# Fitting a minibinder to a dual specificity protein phosphatase

This site on a dual specificity protein phosphatase poses a mixed chemical problem. It consists mostly of loops, with acidic side chains lying among aromatic and aliphatic ones, so a binder has to cover the greasy groups without leaving buried charges unpartnered.

Target sequence: MSDYRISVEELNDLLANGSGCYSLPSAHSNEVVPRIHVGNAFIAKNIMKLQRLGITHVLNAAEGKSFMHVNTNAEFYEGTGITYHGIKANDTQEFNLSRYFEEAADFIEKALSQKDGQVFVHCREGYSRSPTLVIAYLMLRQNMDVKSALVTVRQKREIGPNDGFLRQLCQLNEQLVKEGKVKP

Starting 65-residue minibinder: MTKSERKQLLYRTYEFPKAAEFVSKIIRKIVEEGPEAATEEALEEIRIFLKFKASYEELLRRLFQ

Co-folded model of the target and the binder:
């Protein structure tokens, strides 16, 4: 019974959330898992709003200067009480985001290990790069399979990681099943 | 169109006006200030946009299939 291989098509079906249609995010940010938020550049640059949400850590999944990036850095948050980490990821099917899965998961885990720690994980639109990193965190640190992790995030925010990122999540799922860390 | 292509088309349609506005500022600077404003960084931004535009045009063409 070899039912542990999950396809990109299956993940895309879940992203359509039973409607058969894909949706753009309806809010700037959403708390997709307790103390883990996913959102866009607008909220990422609004320090007062982040502080009102209780955000203690910011993970920028789109650090860079291009139109698909968010040009913030550790200096931008200096003096705010917010700890920053940046990942220079492109939102393209060929970009290897999986090389950053452990690094991102470590940062998220660090935030959650602090009393009242809250992490905001963002990219430009909170649609592709940042949700992928949160899904990978759930798989790596909460031992969730890829379907369960994706649905957990999708139930709280409209998301649509590109197909390359979905494939990389499927590959991570196969690896974790082989390692005995995720059950088929 | 496949479900994946519809997902990509939706996002690309949302993203395109923002990408075009960003790149048009770079192009205006090159035109107004001359070739020295066409730095390697500026040209790389234009190349990134051209790849995005080509991908978007391919998806649009599939609407006519």
């Amino acid at each position: 019974m070899s039912d542990y291989r999950i396809s990109v098509e299956e993940l895309n079906d879940l992203l359509a959330n039973g409607s058969g249609c894909y949706s753009l995010p309806s809010a700037h940010s959403n708390e997709v898992v307790p103390r883990i938020h996913v959102g866009n550049a607008f909220i990422a640059k609004n320090i007062m709003k982040l502080q009102r949400l209780g955000i203690t850590h910011v993970l920028n999944a789109a650090e860079g200067k291009s139109f698909m990036h968010v040009n913030t850095n550790a200096e931008f948050y200096e003096g705010t009480g917010i700890t920053y980490h940046g990942i220079k990821a492109n939102d393209t099917q060929e970009f290897n985001l999986s090389r950053y899965f452990e690094e991102a998961a470590d940062f998220i885990e660090k935030a959650l290990s602090q009393k009242d720690g809250q992490v905001f994980v963002h990219c430009r639109e909170g649609y592709s790069r940042s949700p992928t990193l949160v899904i990978a965190y759930l798989m790596l640190r909460q031992n969730m399979d890829v379907k369960s992790a994706l649905v957990t995030v999708r139930q709280k925010r409209e998301i649509g990681p590109n197909d390359g990122f979905l494939r990389q999540l499927c590959q991570l799922n196969e690896q974790l099943v082989k390692e005995g860390k995720v059950k088929p | 169109m496949t479900k994946s292509e519809r997902k990509q088309l939706l996002y690309r349609t949302y993203e395109f006006p923002k990408a075009a506005e960003f790149v048009s500022k770079i192009i205006r600077k090159i035109v107004e200030e001359g070739p020295e404003a066409a730095t390697e960084e500026a040209l790389e931004e234009i190349r990134i946009f051209l790849k995005f535009k080509a991908s978007y045009e391919e998806l649009l063409r599939r609407l006519f299939q």

All structures and outcomes here are computed rather than measured, with each substitution judged from a predicted interface. Each step modifies the parent sequence, meaning the best binder so far.

## Step 1: Glu45 to Asn

Glu45, on the binder's second helix, rests against target Ser66. With Asn there, the design is expected to be a stronger binder, and the substitution is kept. Asn45 touches the same serine, so the contacts do not explain the gain.

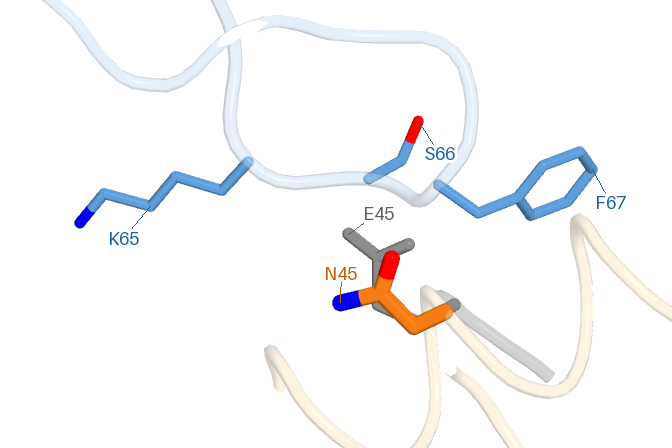
Glu45 to Asn near target Lys65, Ser66 and Phe67, with the old side chain gray, the new one orange and target residues blue. Each close-up shows one of several predicted models, with close polar atoms joined by dashes; only those that persist from model to model count as bonds in the text.

## Step 2: Leu10 to Tyr, Tyr14 to Ser

On the first helix, Leu10 covers target Tyr22, Ser23 and Leu24, while Tyr14 touches target Leu24 and hydrogen-bonds to Glu125. A much weaker binder is expected, and the parent sequence stays. The variant cannot be placed reliably. Crowding at position 10 or loss of the ring at 14 could be responsible.

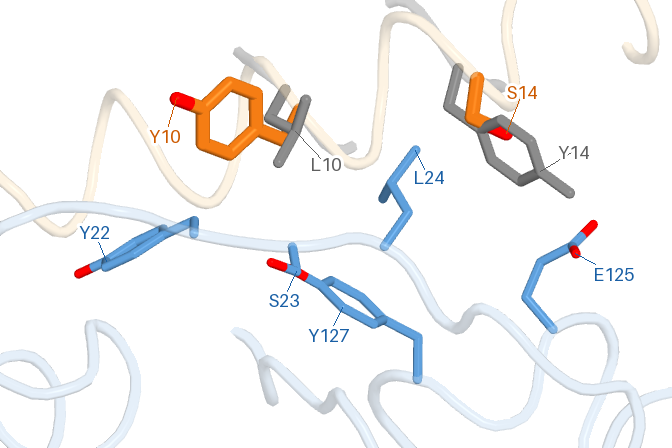
Leu10 to Tyr and Tyr14 to Ser, with target Tyr22, Leu24 and Glu125.

## Step 3: Lys3 to Asn, Glu5 to Asp

Lys3 forms a salt bridge with target Asp13 and leans on target Tyr22; Glu5 has no consistent partner. This variant is expected to be a stronger binder, and both substitutions carry forward.

Asn3 touches target Asn12 and Tyr22, hydrogen-bonding to Asp13 and the Tyr22 backbone contact region through a backbone group. Binder Arg6 also reaches that tyrosine, although Gln8 loses its hydrogen bond to target Gln93. The short amide plausibly fits this polar corner better, but the two effects are not separated.

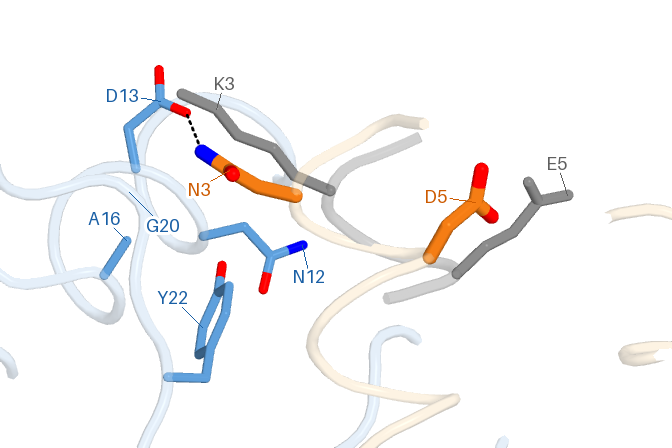
Lys3 to Asn and Glu5 to Asp, with target Asn12, Asp13 and Tyr22.

## Step 4: Lys7 to Tyr, Glu15 to Asp

Lys7 lies along target Tyr22 and Gly160, hydrogen-bonds to Asn12 and the Pro161 backbone, and pairs with Asp163. Glu15 currently forms a salt bridge with target Arg124. The result is expected to be a far weaker binder and is dropped. No dependable pose emerges, perhaps because tyrosine cannot reproduce lysine's charged network, though shortening residue 15 may contribute.

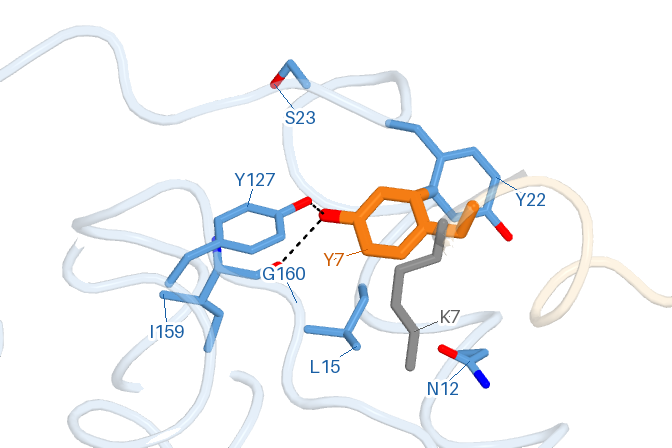
Lys7 to Tyr, with target Asn12, Tyr22 and Gly160.

## Step 5: Lys7 to Glu, Leu10 to Pro

Both original residues touch target Tyr22, and Lys7 also pairs with target Asp163. The prediction is a much weaker binder, so neither substitution stays. Its placement is uncertain, but chemistry suggests two problems: glutamate would face an acid, and proline tends to disrupt a helix.

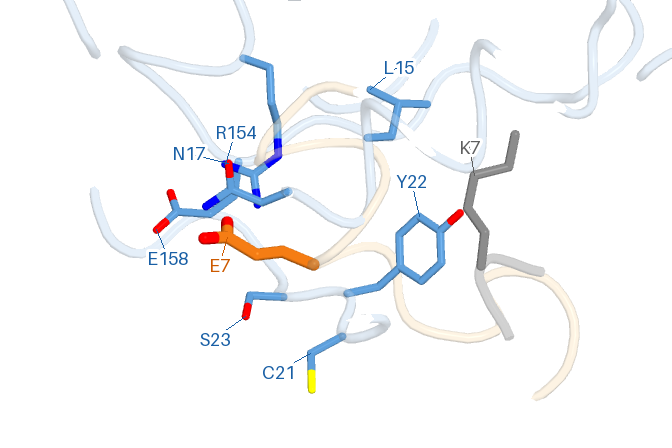
Lys7 to Glu, overlaid on the parent sequence's pose, with target Leu15, Tyr22 and Arg154.

## Step 6: Asn3 to Thr, Leu10 to Val

Asn3 hydrogen-bonds to target Asp13 and Tyr22, and Leu10 spans target residues 22 to 24. This pair is expected to give a far weaker binder and is discarded. Thr3 keeps the packing but neither hydrogen bond, and Val10 no longer reaches target Ser23. Either loss could matter, as could the lower helix propensity of beta-branched residues.

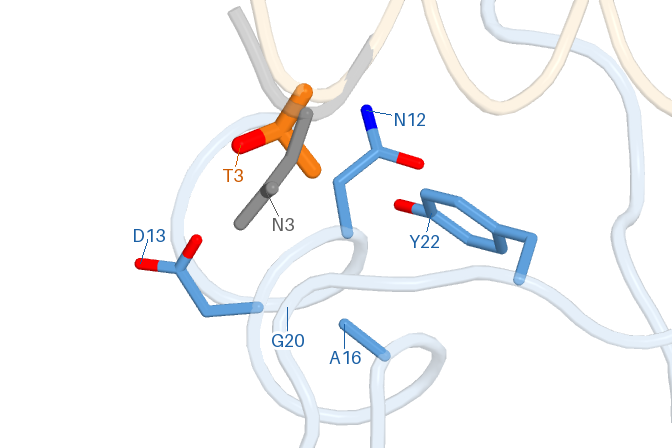
Asn3 to Thr, with target Asn12, Asp13 and Tyr22.

## Step 7: Gln8 to Leu, Leu10 to Lys

Gln8 only grazes target Gln93 and Asp163, whereas Leu10 sits on the target's Tyr22 loop. A weaker binder is expected, leaving the parent sequence in place. Leu8 finds no lasting contact. Lys10 touches target Leu24 and hydrogen-bonds to the target Tyr22 backbone, which may not repay the lost hydrophobic packing.

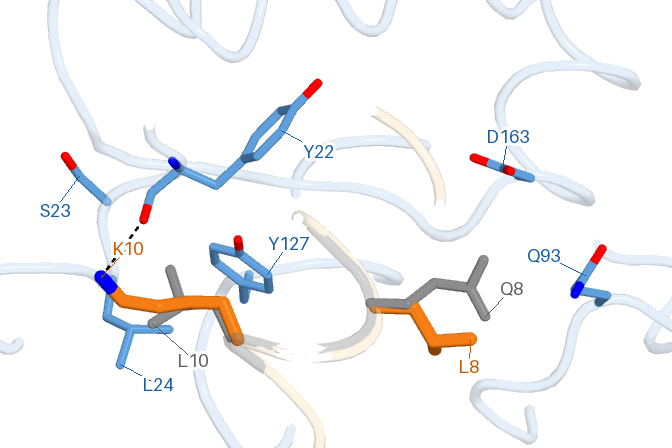
Gln8 to Leu and Leu10 to Lys, with target Tyr22, Leu24 and Gln93.

## Step 8: Asn3 to Asp

Asn3's partners are target Asn12, Asp13 and Tyr22. With this substitution alone, the design is expected to be a much weaker binder, so Asn stays. Asp3 still touches the tyrosine, but loses both hydrogen bonds and puts a negative charge beside target Asp13. Since its size hardly changes, repulsion and the missing donor are the likely causes.

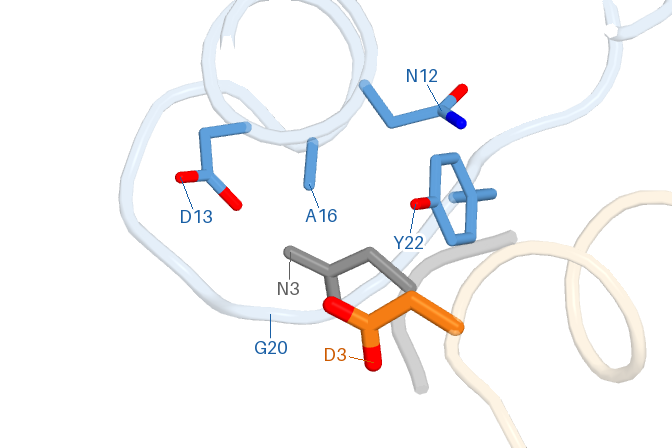
Asn3 to Asp, with target Asn12, Asp13 and Tyr22.

## Step 9: Glu15 to Ile, Phe22 to Tyr

Glu15 pairs with target Arg124, and binder Phe22 lies against target Ser66 and Phe67. The variant is expected to be a stronger binder and becomes the parent sequence.

Ile15 trades the salt bridge for packing against target Glu125, while binder Tyr22 keeps the old ring's partners. Removing an acid near target Asp91 and Glu125 may help, although neither substitution is tested alone.

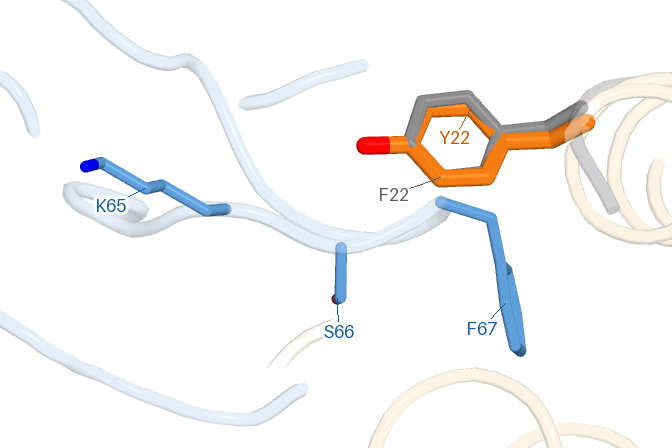
Binder Phe22 to Tyr, with target Lys65, Ser66 and Phe67.

## Step 10: Tyr14 to Ile, Phe49 to Met

Tyr14 contacts target Leu24 and Glu125, and Phe49 meets target Phe67. A far weaker binder is expected, and both substitutions are dropped. The replacements keep those neighbors, but Ile14 cannot hydrogen-bond to Glu125, and binder Ile15 loses contact with it. New contacts between binder Tyr11 and target Asp91 apparently do not offset the lost bond or rings.

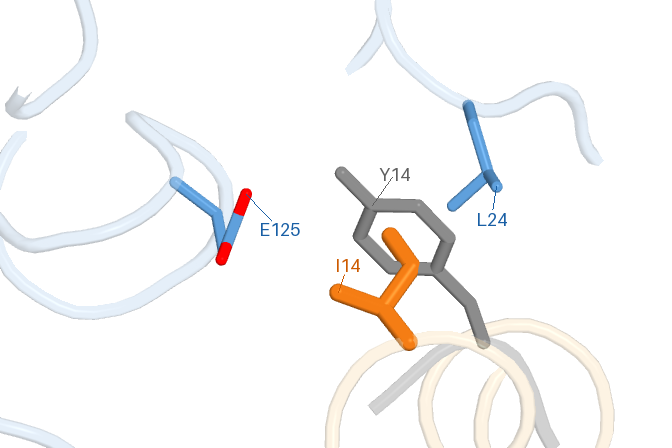
Tyr14 to Ile, with target Leu24 and Glu125.

## Step 11: Ser4 to Thr, Phe52 to Gln

Ser4 hydrogen-bonds to target Asp163, while Phe52 flanks target Phe67. This design is expected to be a much weaker binder and is set aside. Thr4 keeps its bond and adds one to target Asn12, and Gln52 still reaches Phe67. An amide may be a poor cover for that ring, or threonine's methyl may disturb binder Asn3, which loses its Asn12 contact.

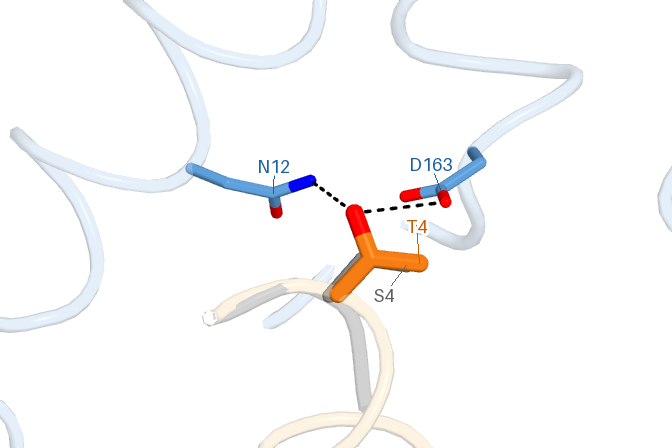
Ser4 to Thr, with target Asn12 and Asp163.

## Step 12: Tyr14 to His, binder Tyr22 to Phe

Tyr14 bridges target Leu24 and Glu125; binder Tyr22 touches target Ser66 and Phe67. The expectation is a binder of about equal strength, so the parent sequence stands. His14 preserves the Leu24 contact and the Glu125 hydrogen bond, and Phe22 keeps both partners. This suggests that a hydrogen-bonding ring suffices at 14 and that the hydroxyl at 22 matters little.

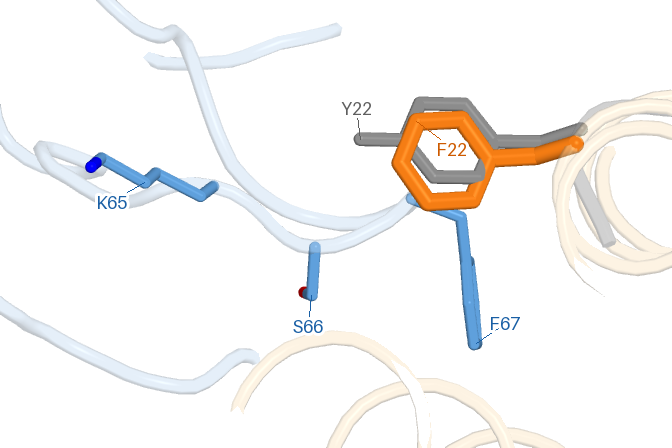
Binder Tyr22 to Phe, with target Lys65, Ser66 and Phe67.

## Step 13: Ala19 to Tyr, Lys51 to Glu

Ala19 abuts target Phe67, and Lys51 has no regular target contact. The variant is expected to be a weaker binder and is not kept. Tyr19 additionally reaches target Met68 while Glu51 stays unengaged, but binder Lys18, Tyr22 and Asn45 lose contacts with target Glu125, Ser66 and Lys65, respectively. The bulky ring may wedge the surfaces apart.

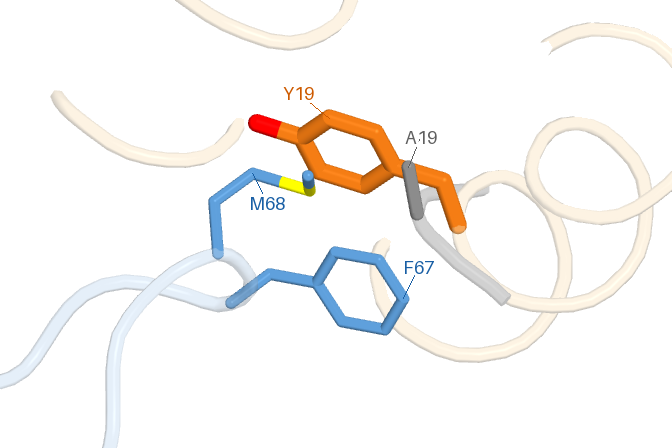
Ala19 to Tyr, with target Phe67 and Met68.

## Step 14: Asn3 to Glu, Gln8 to Met

Asn3 bonds to target Asp13 and Tyr22, while Gln8 skims target Gln93 and Asp163. A much weaker binder is expected, and the pair is rejected. Glu3 touches target Asn12 and Ala16 without hydrogen bonds, Met8 stays marginal, and binder Phe52 leaves target Phe67. As in step 8, an acid at position 3 is the likely problem.

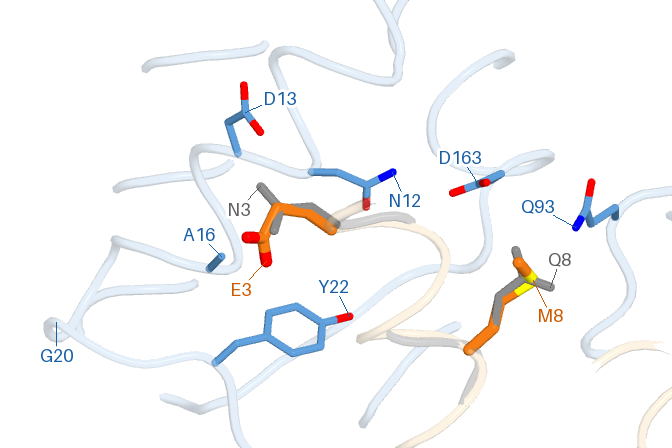
Asn3 to Glu and Gln8 to Met, with target Asn12, Asp13, Ala16 and Gln93.

## Step 15: Glu41 to Ser

Glu41, on the second helix, lies against target Lys65. The serine variant is expected to be a weaker binder, so Glu remains. Ser41 scarcely reaches the lysine, suggesting that glutamate's length, and perhaps its opposite charge, is useful here.

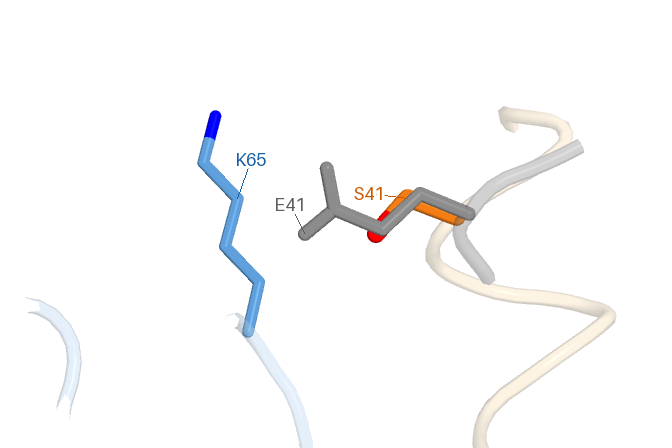
Glu41 to Ser, with target Lys65.

## What this target wants from a binder

The best design comes from step 9 and is expected to be a far stronger binder than the start. It carries Asn3, Asp5, Ile15, Tyr22 and Asn45.

Final sequence: MTNSDRKQLLYRTYIFPKAAEYVSKIIRKIVEEGPEAATEEALENIRIFLKFKASYEELLRRLFQ

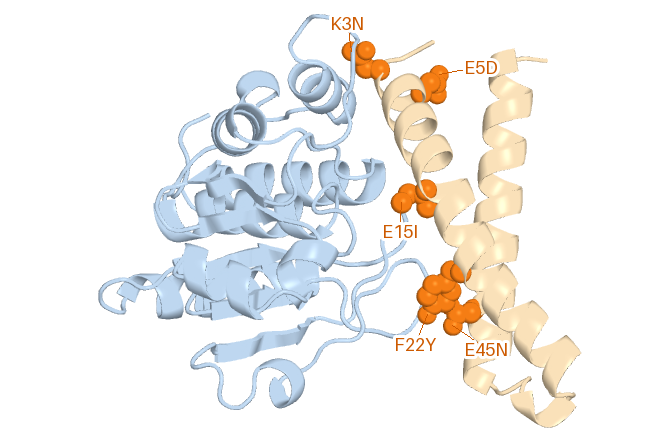
The final complex, with the target pale blue, the binder pale orange and side chains that differ from the start as orange spheres.

Along the first helix, the predictions favor a neutral amide at 3 beside target Asp13, lysine at 7 facing target Asp163, and leucine at 10 on the target's Tyr22 loop. Around target Glu125, they favor a hydrogen-bonding ring at 14, with Ile15 and Lys18 alongside.

Target Phe67 is best enclosed by a small residue at 19, aromatics at 22, 49 and 52, and Ile48, while binder Glu41 and Asn45 engage target Lys65, the latter through a hydrogen bond to its backbone.

The predictions disfavor acids at 3, replacement of Lys7 or Leu10, bulk at 19 and serine at 41. Only positions 3, 41 and 45 are varied alone, so the other preferences are more tentative.